An arginine, the first of two side by side on a helix, stands out in a highly charged site on the DUF4145 domain-containing protein from Methylobacterium. The binder is a helical miniprotein of 85 residues. Every structure and every effect on binding described here is computed, not measured.

Target sequence: MIATWPDPPKPRVPDHLPPGTERALQQAERAFYRKDTDAAGMMYRRALETALKAKFPNVTGTLYARIKALVDSHDLPPAIGEWAHEVRIIGNDAAHEDDSLSERDMTAMREFTDAVLRYAVTLPAEIELRRLNTGSPP

Starting binder: NKYEDQREELLDEQDAKQEELGDKKEDEGLSAEEALELYKELRKEMRKEMSEFMDELEEDAKGDSPESAQARAMLRMMRRRDRRQ

In silico complex, binder last:
Amino acid sequence: MIATWPDPPKPRVPDHLPPGTERALQQAERAFYRKDTDAAGMMYRRALETALKAKFPNVTGTLYARIKALVDSHDLPPAIGEWAHEVRIIGNDAAHEDDSLSERDMTAMREFTDAVLRYAVTLPAEIELRRLNTGSPP
Amino acid sequence: NKYEDQREELLDEQDAKQEELGDKKEDEGLSAEEALELYKELRKEMRKEMSEFMDELEEDAKGDSPESAQARAMLRMMRRRDRRQ
Repeated sequence: MIATWPDPPKPRVPDHLPPGTERALQQAERAFYRKDTDAAGMMYRRALETALKAKFPNVTGTLYARIKALVDSHDLPPAIGEWAHEVRIIGNDAAHEDDSLSERDMTAMREFTDAVLRYAVTLPAEIELRRLNTGSPP
Repeated sequence: NKYEDQREELLDEQDAKQEELGDKKEDEGLSAEEALELYKELRKEMRKEMSEFMDELEEDAKGDSPESAQARAMLRMMRRRDRRQ
């Protein structure tokens, strides 16, 4: 009974994501391609939420408070913080009483989520792996 | 601007509800389908709350008070976002 979902092609997601973030982002991608825009938006937001909590566990509060604190502490540049807020806000937008986000908004949300995750998680992990693989001190 | 504070508080409350639901999903072992149904209902509630805030701004913006000027400024910012959509 649970197998009502078709088995889609494996979505491309950024490397080195925490497992919960990877699952949420893959669910968002599947919902995006199925045009279930509300489900996709919620899962992109969940992916962002879980990633920031895992990467910055000492920062507390809601998603808004976490993004603000990370920009204030210079752990995120202001531009990346703005994109993270766009992911948060697009999901809360009251522009459509019909319960769906536009495809333009969903594309933006997808692109902003990808950018924030690559900056905050994937790139730092790749840099660290590169340092370990070279074995040399800087 | 008191309307910036009000909007921030509303968004904060909505953020907290969404996080609580995601945590409930993990804690209670809800299926993805069960959780998404609850998220959809929460999103409808959040849209209604934001729409009610917008209606308050539009009413308050009609006056000549400093609060009315703040409401107009907030509406200008929020309508910029709506225009993109």

Substitutions always refer to the binder. Each variant is built from the best design so far, the current lead, and compared with it.

## Positions 15 and 81

Is predicted binding worse or better with D15E and R81N? Binder Asp15, in helix 1, forms salt bridges with target Arg45 and Arg88, touches Thr62 and hydrogen-bonds to the Tyr64 backbone. Binder Arg81, in helix 3, pairs with target Glu86 and Asp93 and rests against Ile89.

Worse. The modelled binder has no reliable placement, and either substitution could be responsible.

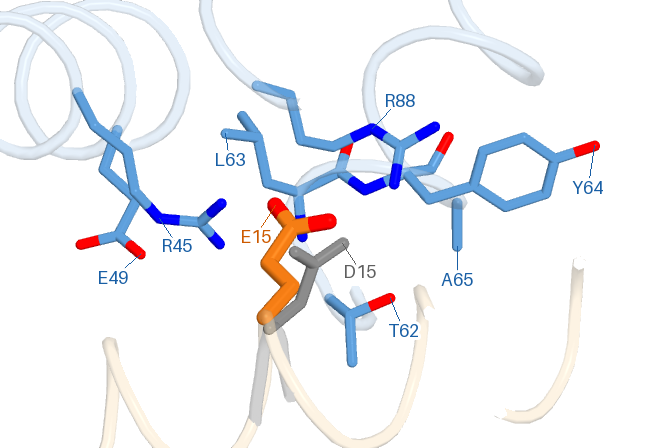
D15E, overlaid on the earlier pose, near target Arg45, Thr62 and Arg88, with the old side chain gray, the new one orange and target residues blue. The close-ups each come from a single predicted structure, whose polar contacts are dashed; the discussion ignores those that don't recur across predictions.

## Positions 33 and 40

How do E33Y and K40N compare with the current lead? In helix 2, binder Glu33 has no lasting target contact, and Lys40 only grazes target Asp38.

The variant probably underperforms it. Its placement is uncertain, and such sparse original contacts do not explain why.

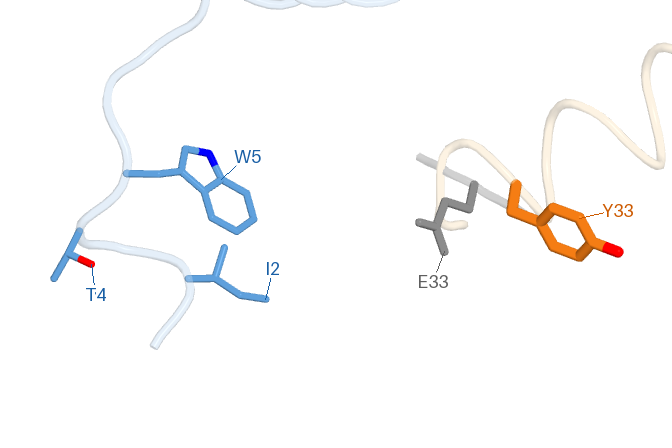
E33Y with target Ile2, Thr4 and Trp5.

## Position 8

Does E8L improve predicted binding? Binder Glu8, in helix 1, hydrogen-bonds to target Tyr64.

No, it is about the same. Leucine finds no regular partner, so that hydrogen bond seems to contribute little.

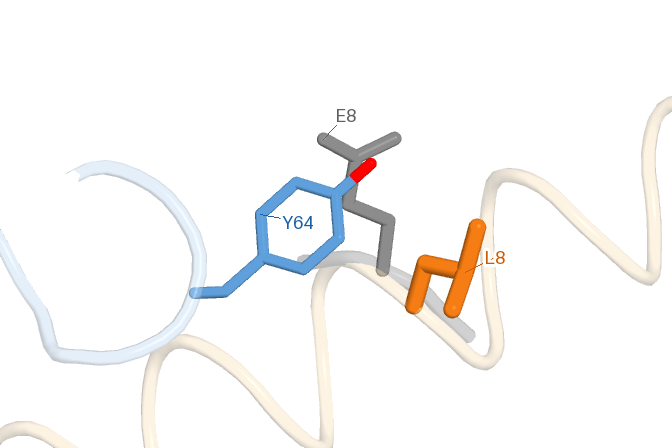
E8L with target Tyr64.

## Position 15

Would D15E alone strengthen the modelled grip? Binder Asp15 bridges target Arg45 and Arg88.

No, it weakens it, and the pose becomes unreliable. Glutamate keeps the charge but adds a methylene group, so the fit between these arginines probably depends on aspartate's shorter reach.

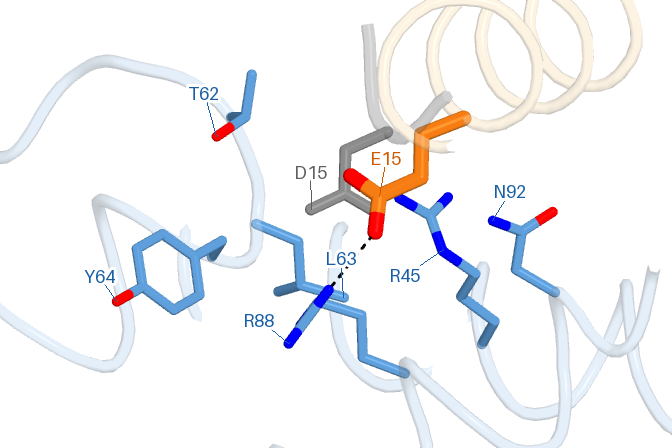
D15E with target Arg45, Tyr64 and Arg88.

## Positions 18, 19 and 50

Should the binder bind better or worse after Q18E, E19D and M50Y? In helix 1, binder Gln18 hydrogen-bonds to target Arg45 and Asn92, while Glu19 pairs with target Lys53 and lies against the like-charged Glu49. Binder Met50, in helix 2, touches target Ala94.

Worse, the prediction suggests. No dependable pose emerges, and the effects of added charge, shorter reach and extra bulk cannot be separated.

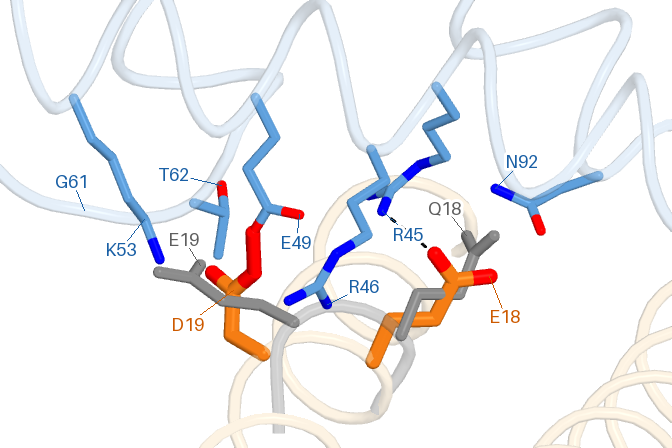
Q18E and E19D with target Arg45, Glu49, Lys53 and Asn92.

## Positions 15 and 84

Is modelled binding worse or better with D15E and R84N? Binder Asp15 holds target Arg45 and Arg88, and Arg84, in the binder's tail, makes a backbone hydrogen bond with target Arg104.

Worse, with an uncertain placement. D15E does this by itself, so little can be inferred about R84N.

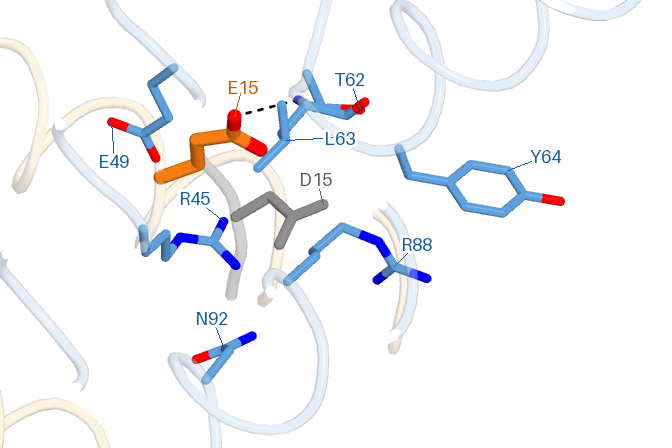
D15E with target Arg45, Thr62 and Arg88.

## Position 33

How does E33T compare with the current lead? Binder Glu33 has no consistent partner on the target.

It probably matches it. Threonine also stays unengaged, and a new contact between binder Met46 and target Asn92 brings no evident gain.

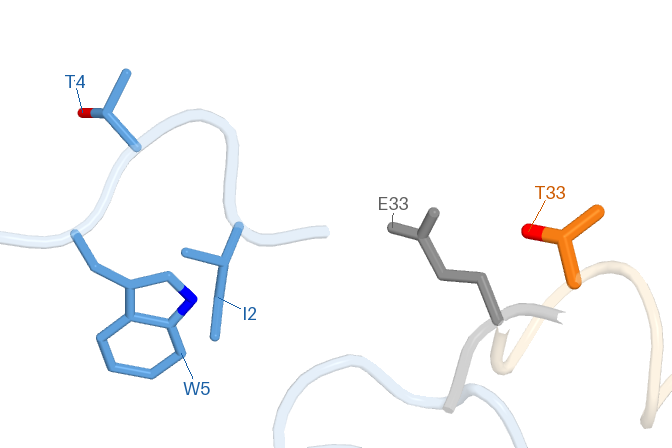
E33T with target Ile2, Thr4 and Trp5.

## Positions 7 and 47

Do R7F and R47K improve predicted binding? Binder Arg7, in helix 1, just brushes target Ile89. Binder Arg47, in helix 2, hydrogen-bonds to the backbone of target Asp99.

Yes, greatly, and this variant becomes the current lead. Lys47 forms a salt bridge with target Asp99, lies against Glu97 and hydrogen-bonds to the backbones of Glu97 and Asp98. Phe7 has no persistent contact. The pose shifts, bringing binder Glu8 and Asp12 into salt bridges with target Arg88, and binder Leu11 against it. Lysine's compact positive tip plausibly suits the acidic loop, but neither substitution is tested alone.

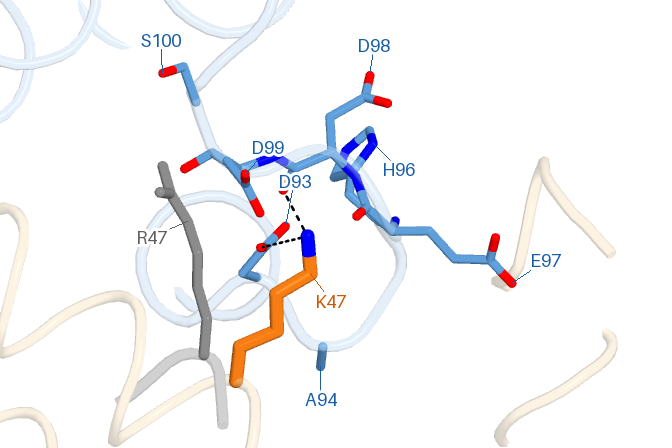
R47K with target Glu97, Asp98 and Asp99.

## Position 19

Would E19D strengthen the predicted grip? Binder Glu19 pairs with target Lys53 while lying close to Glu49.

No, it weakens it sharply, leaving no trustworthy pose. The shorter acid may struggle to reach target Lys53 while still feeling repulsion from Glu49.

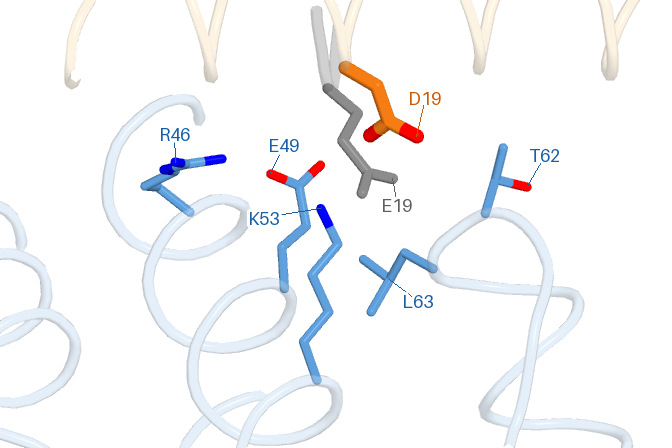
E19D, overlaid on the earlier pose, with target Arg46, Glu49 and Lys53.

## Positions 19, 23 and 43

Should binding be better or worse after E19F, D23K and R43Q? Binder Glu19 pairs with target Lys53, and binder Asp23 with target Arg46. In helix 2, binder Arg43 pairs with target Asp38, hydrogen-bonds to the Asp99 backbone and touches Leu101.

Far worse in the prediction, with no settled placement. Each substitution removes or reverses a complementary charge, which probably explains the combined loss.

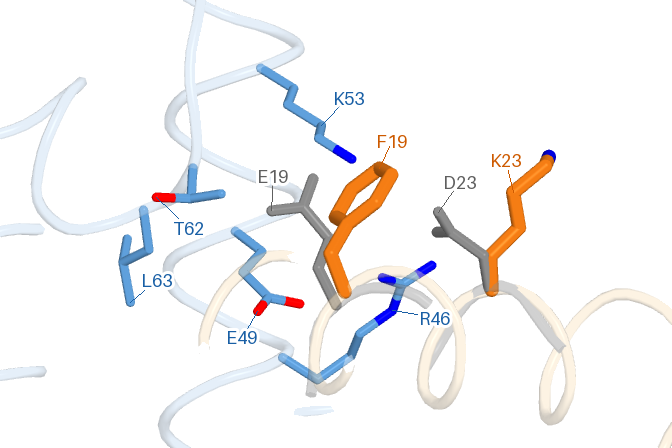
E19F and D23K, overlaid on the earlier pose, with target Arg46, Glu49 and Lys53.

## Positions 18, 40 and 50

Is predicted binding worse or better with Q18Y, K40L and M50F? Binder Gln18 lies along target Arg45 and hydrogen-bonds to Asn92. Binder Lys40 grazes target Asp38, and binder Met50 touches target Ala94.

Much worse, and the pose is unresolved. Rigid rings may fit poorly where flexible side chains sat, though no single cause is isolated.

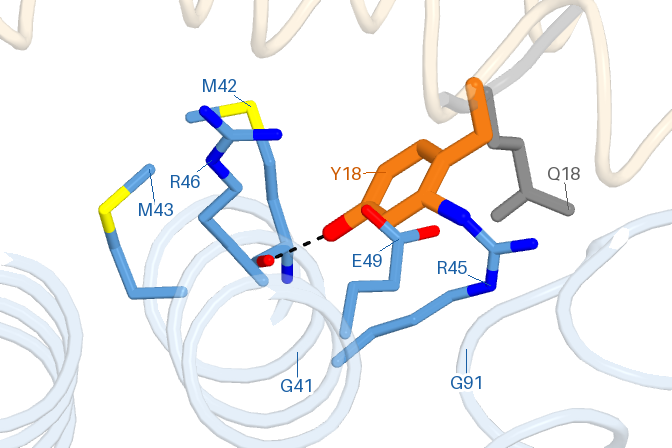
Q18Y with target Met42, Arg45 and Arg46.

## Positions 15, 18 and 83

How do D15L, Q18W and R83Y compare with the current lead? Binder Asp15 bridges target Arg45 and Arg88 and, like binder Gln18, hydrogen-bonds to target Asn92. Arg83, in the binder's tail, has no stable contact.

The variant probably falls far short, and it cannot be placed reliably. Leucine cannot form aspartate's salt bridges, a likely contributor, and tryptophan may add crowding.

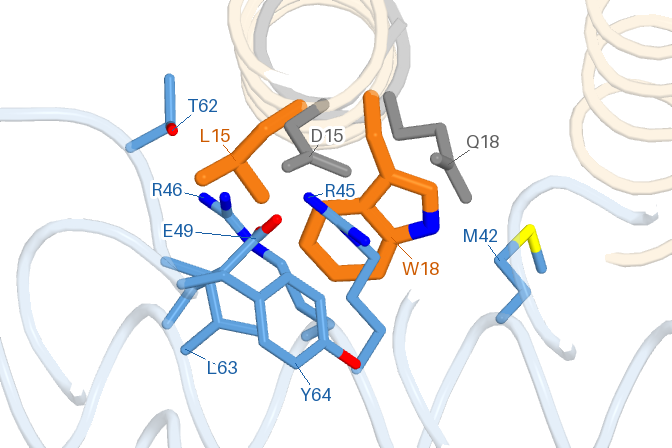
D15L and Q18W, overlaid on the earlier pose, with target Arg45, Arg46 and Thr62.

## Positions 43, 81 and 83

Do R43Y, R81K and R83H improve modelled binding? Binder Arg43 engages target Asp38, Asp99 and Leu101. Binder Arg81 now hydrogen-bonds to target His85 and touches Ile89, while binder Arg83 is free.

No, they bring a large regression and an uncertain pose. Losing a positive charge beside target Asp38 is one plausible cause among the three changes.

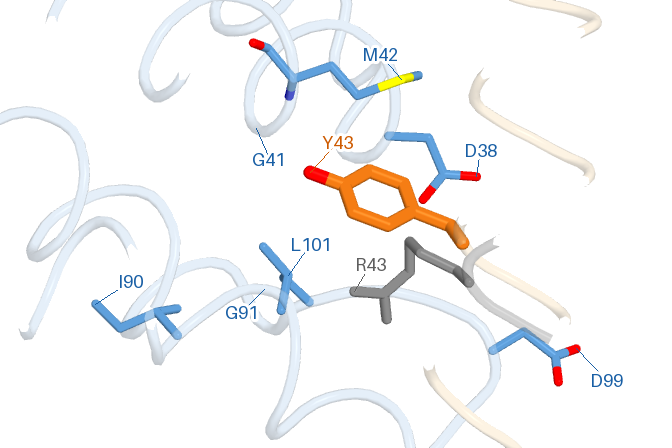
R43Y with target Asp38, Asp99 and Leu101.

## Positions 8 and 18

Would E8D and Q18F strengthen the predicted grip? Binder Glu8 pairs with target Arg88, and binder Gln18 contacts target Arg45 and Asn92.

No, they weaken it. Binder Asp8 loses the salt bridge, and Phe18 stays against target Arg45 but cannot hydrogen-bond to Asn92. Binder Asp15 also loses its packing and backbone hydrogen bond with target Arg45. Together these losses probably loosen helix 1.

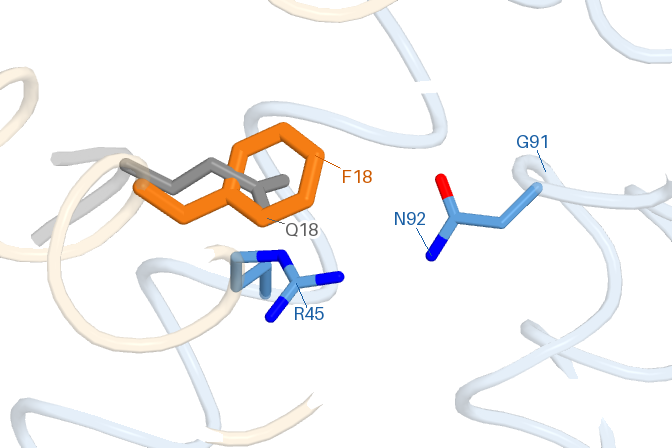
Q18F with target Arg45, Gly91 and Asn92.

## Position 25

Should the binder bind better or worse after K25W? Binder Lys25, late in helix 1, makes no sustained target contact.

Better, by prediction, and the variant becomes the current lead. Trp25 settles against target Ala24, Met43 and Arg46. The pose shifts and helix 2 trades contacts, with binder Tyr39 exchanging target Asp38 for Met43. The broad indole ring probably helps by covering nonpolar surface that lysine leaves unused.

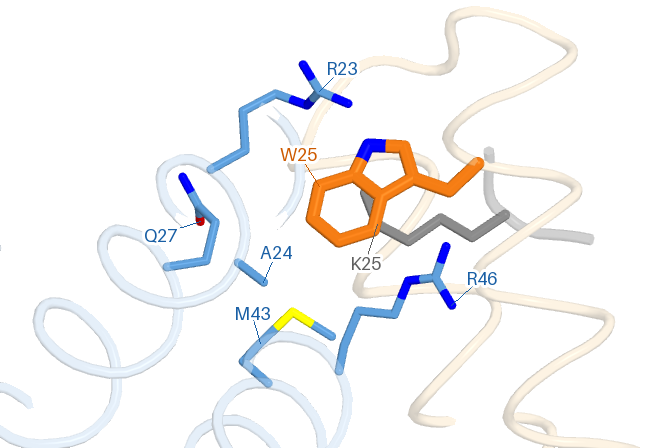
K25W with target Ala24, Met43 and Arg46.

## Positions 8, 22 and 36

Is predicted binding worse or better with E8Q, G22D and L36I? Binder Glu8 pairs with target Arg88, binder Gly22 makes a backbone hydrogen bond with target Arg46, and binder Leu36, in helix 2, touches target Ala39.

Far worse. Gln8 keeps only a hydrogen bond to target Arg88, while Ile36 adds contact with target Met43. Asp22 gains a salt bridge with target Arg46 but approaches Glu49, and binder Asp23 loses its bridges to target Arg46 and Lys53. The new acid may compete with its neighbor, although its effect is not isolated.

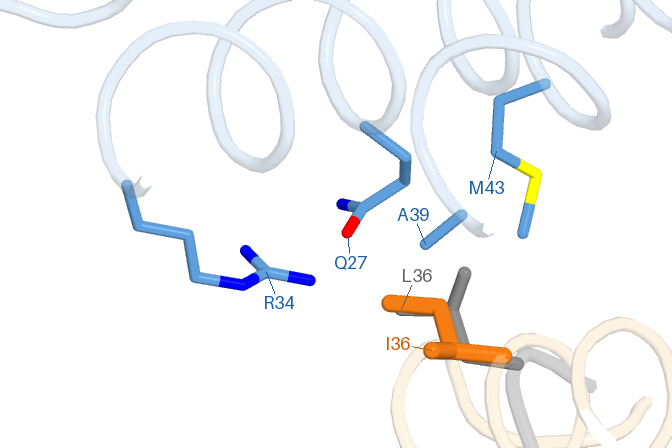
L36I with target Gln27, Ala39 and Met43.

## Positions 26, 51 and 81

How do E26T, S51R and R81L compare with the current lead? Binder Glu26, in helix 1, pairs with target Arg46. Binder Ser51, in helix 2, is unengaged, and binder Arg81 touches target Ile89 and Ala95.

The variant probably outperforms it and becomes the current lead. Thr26 hydrogen-bonds to target Arg46 and nestles against it, while binder Asp27 takes up a salt bridge there. Leu81 keeps the nonpolar contact with target Ile89, and Arg51 finds no partner. A better fit at either patch could explain the gain.

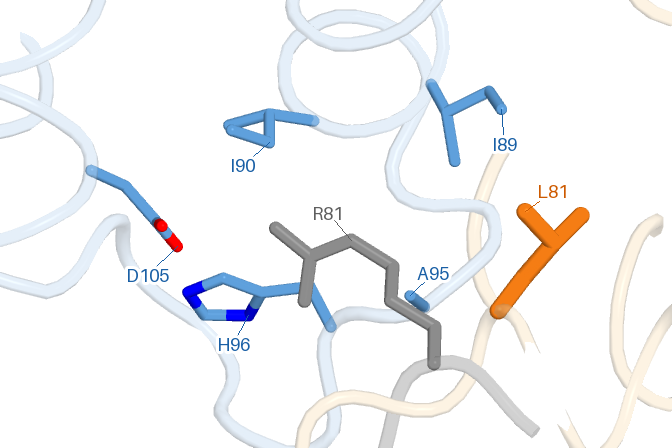
R81L with target Ile89, Ala95 and His96.

## Positions 14 and 25

Do Q14F and W25V improve predicted binding? Binder Gln14, in helix 1, touches target Asn92, and binder Trp25 covers target Ala24, Met43 and Arg46.

No, they cause a large regression. Phe14 still touches target Asn92, but Val25 loses its hold on the patch. Binder Thr26 no longer packs against target Arg46, and binder Asp27 loses its bridge there. Valine is probably too small, though Q14F may contribute.

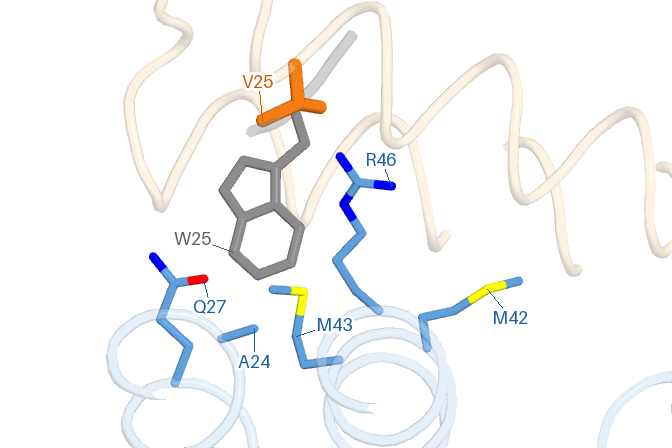
W25V with target Ala24, Met43 and Arg46.

## What this target wants

The best design carries R7F, K25W, E26T, R47K, S51R and R81L. It is predicted to bind far better than the starting binder, with a confidently modelled interface.

Final binder: NKYEDQFEELLDEQDAKQEELGDKWTDEGLSAEEALELYKELRKEMKKEMREFMDELEEDAKGDSPESAQARAMLRMMRRLDRRQ

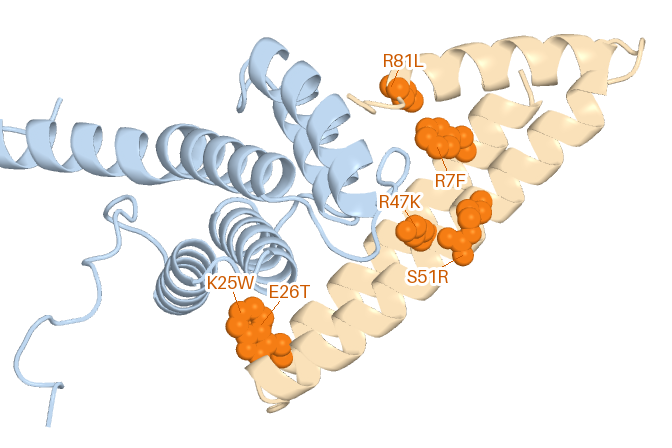
The final complex, with the target pale blue, the binder pale orange and the substituted side chains as orange spheres.

Along helix 1, the predictions favor acids of the proper length facing the target's basic residues. The clearest cases are binder Asp15, between target Arg45 and Arg88, and binder Glu19, beside target Lys53. Binder Glu8 and Asp12 also meet target Arg88, while binder Asp23, Thr26 and Asp27 surround target Arg46. Binder Gln18 supplies a hydrogen bond to target Asn92.

On helix 2, they favor positive side chains, with binder Arg43 facing target Asp38 and Asp93, and binder Lys47 at the acidic loop from target Glu97 to Asp99.

For packing, they favor a large aromatic at binder position 25, over target Ala24, Met43 and Arg46. Binder Leu36 and Tyr39 cover target Ala39 and Met42, binder Phe7 and Met50 meet target Ala94, and binder Leu81 meets target Ile89.

The predictions argue most directly against swapping aspartate and glutamate at binder positions 15 and 19. Less certainly, since these changes come only in combinations, they disfavor aromatics at 18 or 50, an acid at 22, a small residue at 25 and loss of the positive charge at 43.